Client: The target is a DUF4325 domain-containing protein from the Parcubacteria group.

Target sequence: MGKTFIFNKERRGFYERMFRGINFLNFMIIELKKFGLTLTSRDDGREALAAFKPSLNNVSEHETIEIHFSGVNTFSPSWGDEFITPLFQIFGERLILVDMNNLSVQATINLLERIHKIKFNVA

Starting nanobody, numbered sequentially along the chain: QVQLVESGGGLVQPGGRLRLSCAASGFTKAPYRMQWYRQSPGTERELVAAIYLSNGGTDYGDSVKGRFTISRDNAKTTVYLEMNSLKPEDTATYYCSAHARGSYYWGRGTQVTVSS

Backbone model:
């Protein structure tokens, strides 16, 4: 069966009023809160990525993956390094970090950027 | 309301050059990527070039690497596509597109015709 795409239905009417084109490209949104609100265990981060990996095959060539941090209360370098870092190795520039208002998230992402000498695309 | 307005298309000889522009306005949440897609009759849209507005990274379709360059102005409201060494195979409608948090936006397109 086809891959599940996450579109906000509230925004569907917005597309129809603003543009005639409709996004049918296979990009992906991962909401980290679905793995928990306190994301601190390295093992849990590794298991979360392993559980999600089969879905990654459905992302179209050149399309993006958005990682949404909305709702996450705590996000540690250990969890992030097992989930975010491997995704960046796979997708590079196509990995987009979204809703990074939480200070724990910001601190962790900044640390991962320094440790791995990379710069994430943030939205 | 969001607008993406392409310009710069036209008729050009093989080996020629064109510069496309896309002016963006009306976004309440800034896009994180702007891109050019193209489509010929009977084919699906394909990525030509993309630029990531946060870190300046770029991505190109295989058929245009080394010939086309995407860039943006300092205000990040206009993106450009410099098209060099144009081939008849580059004939298509070129669409400006923007990707903002879970949403794709599309312009009307501008025609590029490379005639031998």
């Amino acid at each position: 069966m086809g891959k599940t795409f996450i579109f906000n239905k509230e925004r569907r009417g917005f597309y129809e009023r603003m543009f005639r084109g409709i996004n049918f490209l296979n990009f992906m949104i991962i909401e980290l809160k679905k793995f928990g609100l306190t994301l601190t265990s390295r093992d849990d981060g590794r298991e979360a990525l392993a559980a999600f990996k089969p879905s990654l095959n459905n992302v179209s060539e050149h399309e993006t993956i958005e990682i949404h941090f909305s709702g996450v209360n705590t996000f540690s370098p250990s969890w992030g390094d097992e989930f975010i870092t491997p995704l960046f190795q796979i997708f590079g520039e196509r990995l987009i970090l979204v809703d990074m208002n939480n200070l724990s998230v910001q601190a962790t992402i900044n640390l991962l950027e320094r440790i791995h000498k990379i710069k994430f695309n943030v939205a | 309301q969001v607008q993406l307005v392409e310009s710069g298309g036209g008729l050009v000889q093989p080996g020629g050059r064109l510069r496309l522009s896309c002016a963006a306005s009306g976004f309440t949440k800034a896009p994180y990527r702007m891109q050019w897609y193209r489509q010929s009759p009977g084919t699906e849209r394909e990525l030509v070039a993309a630029i990531y507005l946060s870190n300046g990274g770029t991505d190109y379709g295989d058929s245009v690497k080394g010939r086309f360059t995407i860039s943006r102005d300092n205000a990040k409201t206009t993106v450009y596509l410099e098209m060099n060494s144009l081939k008849p195979e580059d004939t298509a409608t070129y669409y400006c597109s923007a990707h903002a948090r879970g949403s794709y936006y599309w312009g009307r397109g501008t025609q590029v015709t490379v005639s031998s």

Consultant: All structures and changes in binding discussed here are computed, and none has been confirmed by measurement.

Client: What does Y32L, in the binder's CDR1, do?

Consultant: Predicted affinity falls relative to the start. The binder's Y32 hydrogen-bonds to the target's strand residues T64 and E66 and rests against them, I96 and A123. Leucine still reaches E66, I96 and A123, but it has no hydroxyl, so it loses the hydrogen bonds and leaves T64. The binder's H99 makes new contacts with T64 and E66, apparently without making up the difference.

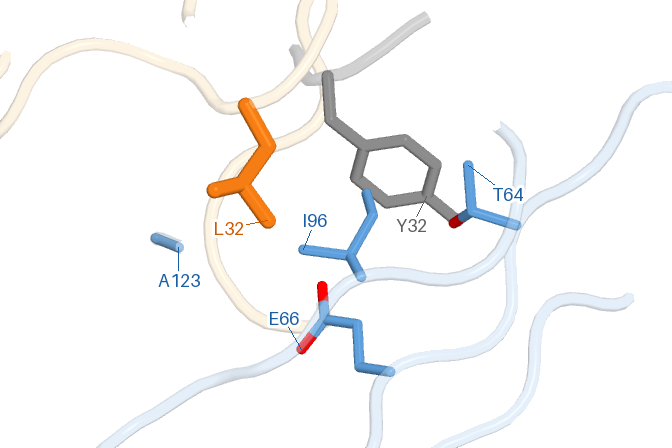
Y32L beside target T64, E66, I96 and A123, with the old side chain gray, the new one orange and target residues blue. Here and below, any dashes link polar atoms that lie close in one sampled model; some don't hold up in repeat predictions, and the text doesn't count them.

Client: How about S103R, in CDR3?

Consultant: It ranks lower than the start. The binder's S103 only grazes the target's R11 and F27, and the long, positive arginine finds no lasting partner. The binder shifts, and its Y32 loses the hydrogen bonds to target T64 and E66. A residue with little contact of its own can evidently still disturb the fit elsewhere.

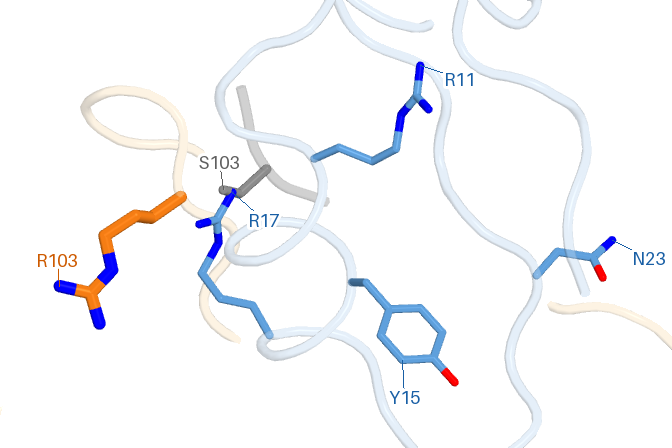
S103R with target R11, Y15, R17 and N23.

Client: What happens with Y32W?

Consultant: This design is expected to be a weaker binder than the start. Tryptophan covers the target's E66, I96 and A123 and extends to V98, yet it gives up tyrosine's hydrogen bonds and its contact with T64. Since leucine shares those losses, the site probably rewards a well-placed hydroxyl more than extra hydrophobic surface.

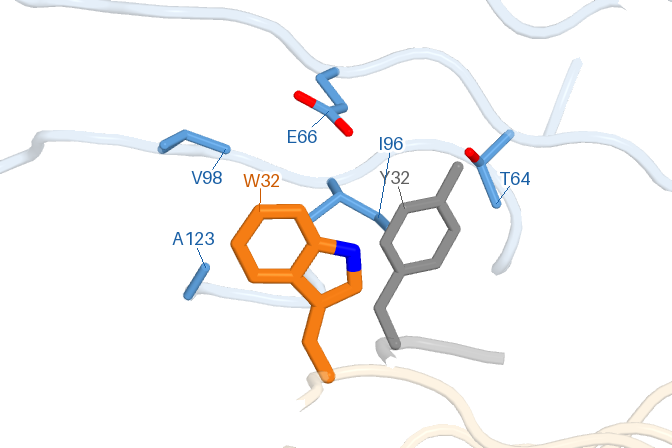
Y32W with target T64, E66, I96, V98 and A123.

Client: And Y52R, in CDR2?

Consultant: The mutation is predicted to be severely damaging. In the start, the binder's Y52 lies against the target's E93, R94, I96 and N121. With arginine, no reliable binding arrangement emerges, so its contacts are unknown. A flexible, charged chain may be a poor substitute for a flat ring beside hydrophobic I96 and positive R94.

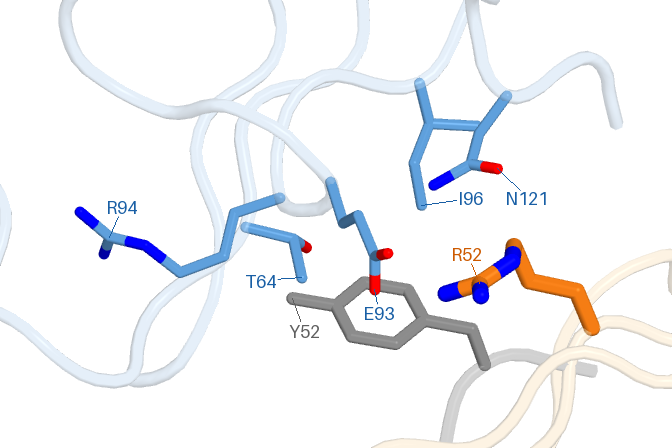
Y52R with target T64, E93, R94, I96 and N121.

Client: How does D59G, also in CDR2, compare?

Consultant: It is inferior to the start by the score. The binder's D59 hydrogen-bonds to H62, on a target loop. Glycine has no side chain to offer, makes no stable contact, and the nanobody docks in a different way. That suggests the aspartate helps set the binder's orientation, though added backbone flexibility could also contribute.

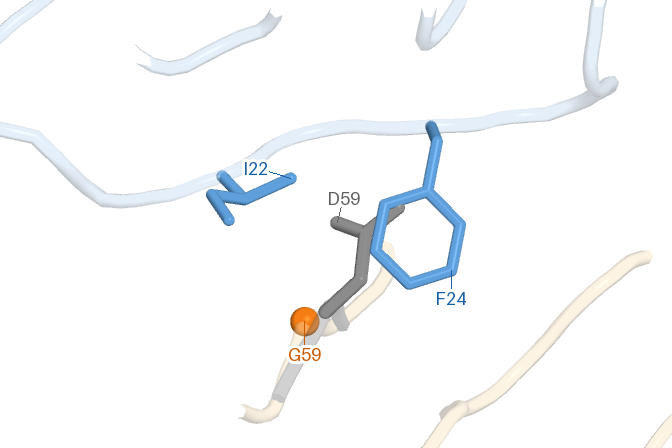
D59G with target I22 and F24, the old binder laid onto the new pose.

Client: What does Y52G give?

Consultant: A design that ranks lower than the start. Without the ring, the binder loses its packing on target R94 and I96 and only brushes E93 and N121. Its S54 and N55 pick up contacts nearby, but its Y32 comes away from target T64, and its R33 loses a salt bridge to target E63. The ring seems to support the interface beyond its own patch.

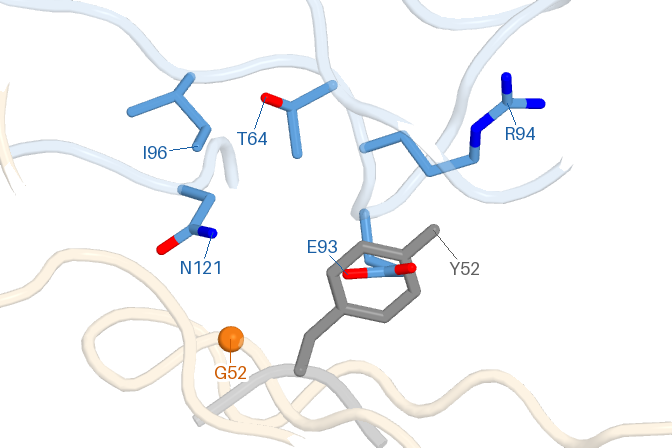
Y52G with target T64, E93, R94, I96 and N121.

Client: Where does Y32K land?

Consultant: Far below the start, with a steep fall in predicted affinity. Lysine might look like a partner for the target's E66, but no dependable model of the complex results. It presumably cannot reproduce tyrosine's combination of hydrogen bonding to T64 and E66 and flat packing against I96 and A123.

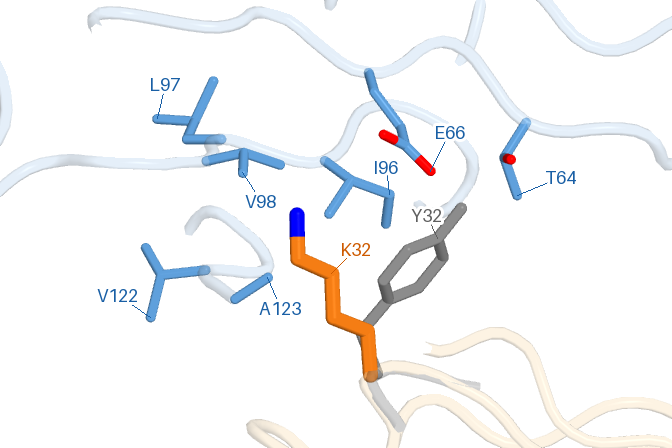
Y32K laid onto the earlier design's pose, with target T64, E66, I96, L97, V98, V122 and A123.

Client: What about S103W?

Consultant: It is expected to be a much weaker binder than the start. A small serine at the edge of the interface becomes a large, rigid ring, and the binder's placement becomes uncertain. Together with arginine, this hints that bulk is hard to accommodate here, although no specific clash is established.

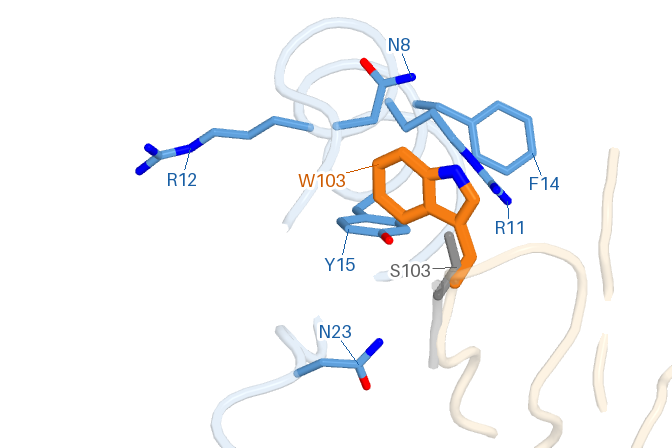
S103W laid onto the earlier design's pose, with target N8, R11, R12, F14, Y15 and N23.

Client: What is the effect of Y104E, in CDR3?

Consultant: Predicted affinity rises, and this design becomes the running best. The binder's Y104 lies against target L25, F27 and E63 and hydrogen-bonds to E63. Glutamate keeps the contacts with L25 and F27 and hydrogen-bonds to both the side chain and backbone of target N26, while its own backbone bonds to that of target F7.

There are costs: the binder's R33 loses its salt bridge to E63, and its Y37 leaves L25 and E63. A slimmer polar side chain apparently suits this target loop well enough to outweigh them.

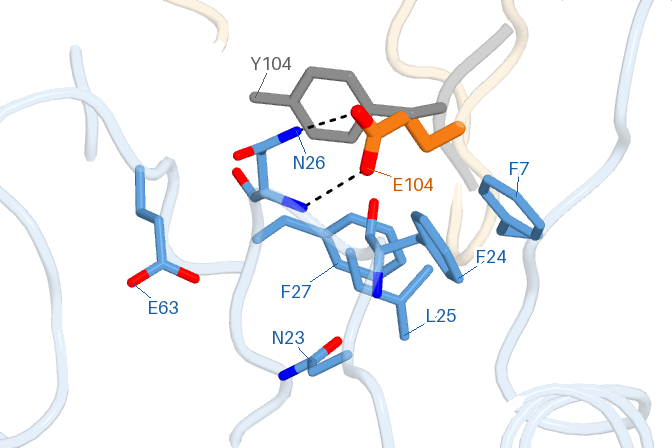
Y104E with target F7, N23, F24, L25, N26, F27 and E63.

Client: With Y104E carried forward, what does R33K in CDR1 do?

Consultant: It is predicted to be highly damaging. The binder's R33 hydrogen-bonds to the backbone of target H62 and leans on T64. Lysine keeps the charge, yet the complex has no trustworthy pose. The position probably depends on arginine's reach and its flat, hydrogen-bonding guanidinium group.

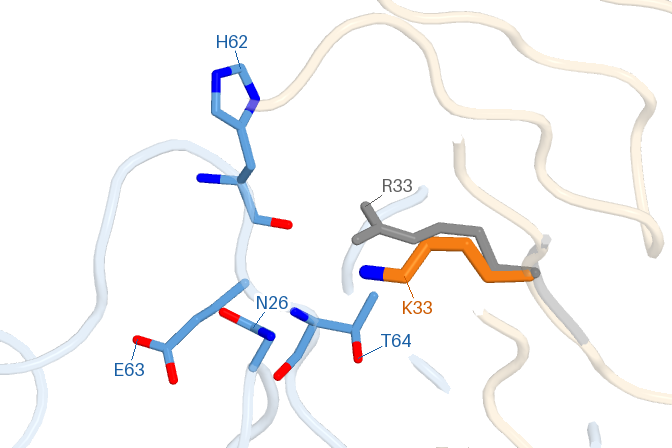
R33K laid onto the earlier design's pose, with target N26, H62, E63 and T64.

Client: How does Y52L fare?

Consultant: It ranks far lower than the running best, where the binder's Y52 sits against target E93, R94 and I96. Leucine is hydrophobic, but shorter and branched, and no convincing docking is found. Hydrophobicity alone appears insufficient for this partly charged patch.

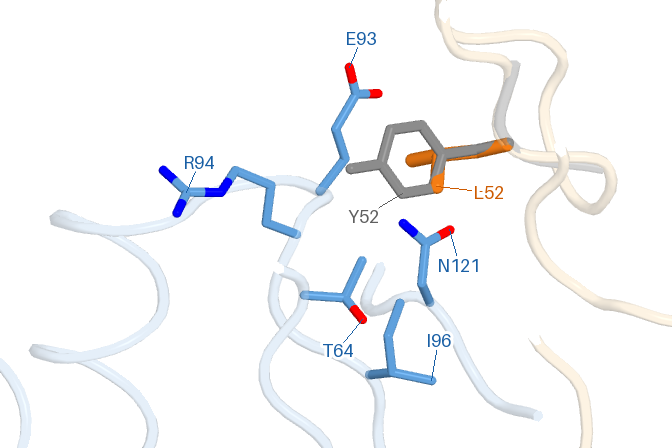
Y52L laid onto the earlier design's pose, with target T64, E93, R94, I96 and N121.

Client: And if the running best takes E104Q?

Consultant: The mutation is predicted to be tolerated, with essentially no change, so E104 stays. Glutamine still hydrogen-bonds to target N26 and touches F27, although the binder shifts and loses the contacts this position made with F7, L25 and the N26 backbone. The negative charge therefore looks dispensable, and the shared size and polarity may be what counts.

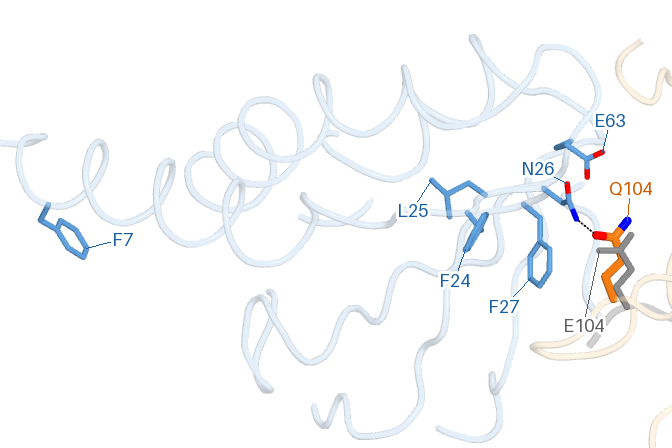
E104Q with target F7, F24, L25, N26, F27 and E63.

Client: What comes of Y52I?

Consultant: Predicted affinity falls sharply from the running best. As with leucine, the binder has no well-defined position on the target. Isoleucine branches close to the backbone and likely cannot spread across target E93, R94 and I96 as the tyrosine ring does.

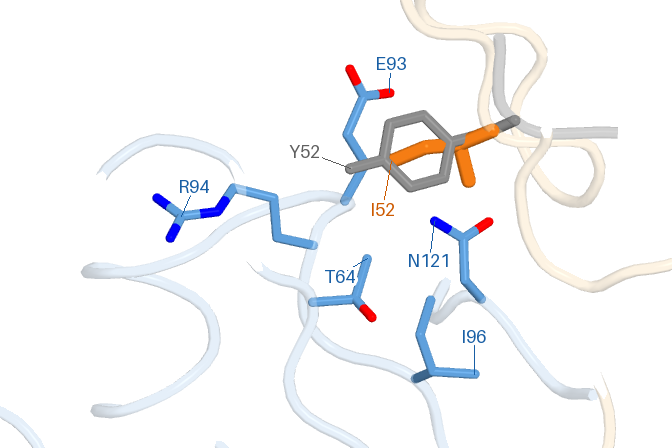
Y52I laid onto the earlier design's pose, with target T64, E93, R94, I96 and N121.

Client: What does S103M do?

Consultant: It is far inferior to the running best by the score. The binder's S103 makes only glancing contact with target F7, N8 and F27. Methionine gains packing on target I6, but the binder's Y32 loses its hydrogen bond and packing with target T64. Charged, aromatic and flexible hydrophobic replacements all rank lower here, which points to size as the likely problem.

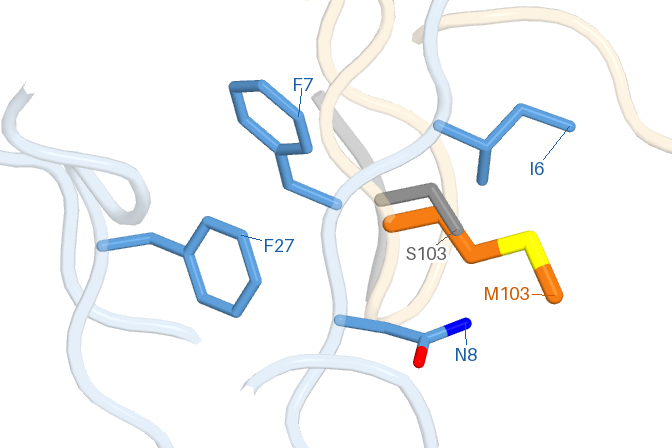
S103M with target I6, F7, N8 and F27.

Client: How about R101P, in CDR3?

Consultant: It is predicted to be advantageous and joins Y104E in the running best. The binder's R101 lies along target H68, V98 and D99 and forms a salt bridge with D99. Proline retains only the contact with V98, so the contacts do not explain the gain. Its ring may stiffen CDR3 in a suitable shape, while an exposed salt bridge may be worth little in water.

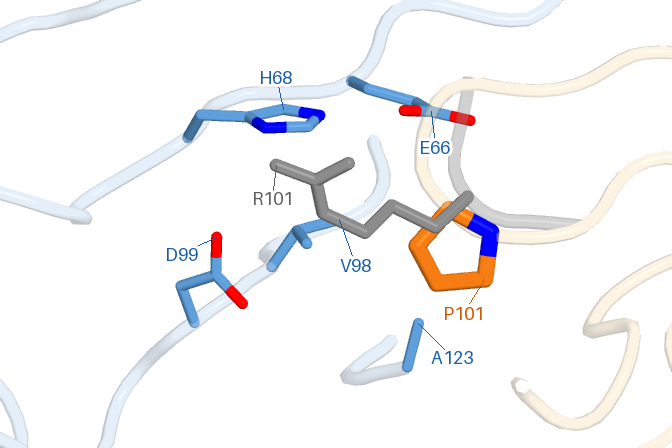
R101P with target E66, H68, V98, D99 and A123.

Client: On that background, what does G57Y in CDR2 give?

Consultant: A design expected to be a far weaker binder. The binder's G57 is only just within reach of target E93, and with tyrosine there the binding mode is unresolved. The ring may crowd the interface, or the loop may need a backbone shape that glycine adopts more easily.

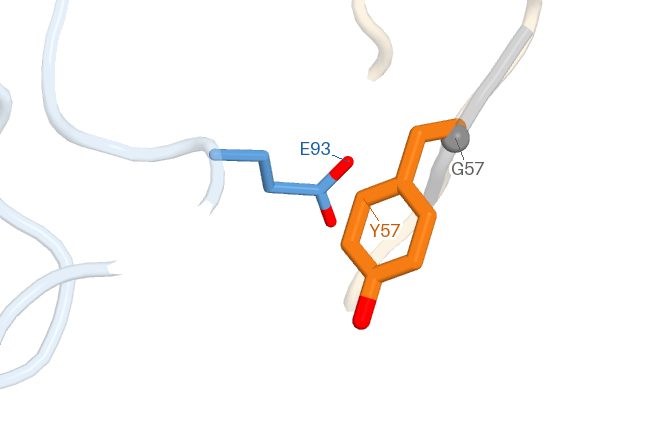
G57Y laid onto the earlier design's pose, with target E93.

Client: And Y52N?

Consultant: It ranks lower than the running best. The short, polar asparagine gives up the packing on target E93, R94 and I96 and merely skims N121. The binder's Y32 also loses hold of target T64, as it does with Y52G, and its S54 loses a hydrogen bond to N121. Small residues here seem to allow docking while leaving the neighboring contacts less well supported.

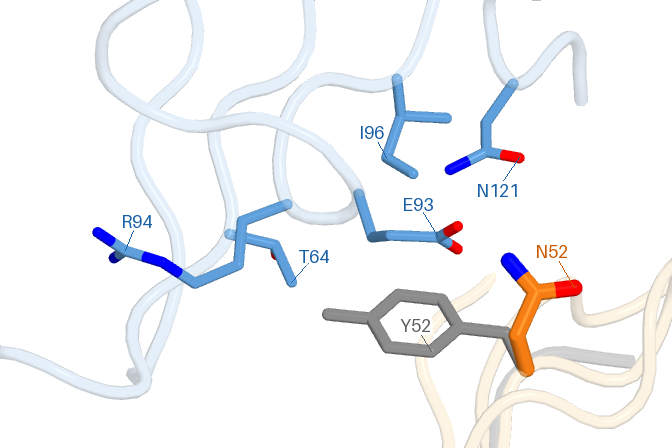
Y52N with target T64, E93, R94, I96 and N121.

Client: Which design is best overall?

Consultant: The one carrying R101P+Y104E. It ranks far higher than the start, and its interface is modelled with confidence.

Its sequence: QVQLVESGGGLVQPGGRLRLSCAASGFTKAPYRMQWYRQSPGTERELVAAIYLSNGGTDYGDSVKGRFTISRDNAKTTVYLEMNSLKPEDTATYYCSAHAPGSEYWGRGTQVTVSS

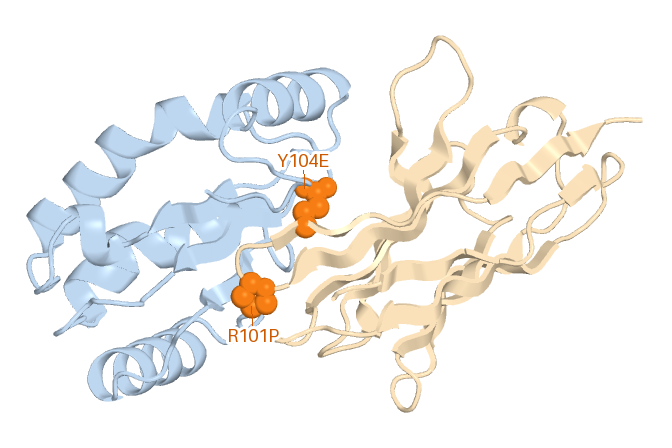
The whole final complex, with the target pale blue, the binder pale orange and the side chains that differ from the start as orange spheres.

Client: What does this target want from a binder?

Consultant: The predictions favor tyrosine at binder position 32, hydrogen-bonding to target T64 and E66 while packing on I96 and A123, and another at 52, covering E93, R94 and I96. They favor arginine at 33 and aspartate at 59, which engage the target's H62. The binder's H99 and the backbone of its G102 add hydrogen bonds to T64 and E66, though neither position is varied here.

In CDR3, they favor proline at 101, against target V98, and a medium-sized polar residue at 104, beside target F27. Glutamate and glutamine rank alike there before R101P is added. In the final model, E104 keeps only its F27 packing, so its earlier hydrogen bonds may not be essential.

The predictions argue against bulk at binder positions 57 and 103, against replacing either key tyrosine, and against lysine as a stand-in for R33. They also caution against choosing a side chain just because it adds a contact, since that gain can come with losses around the target's T64.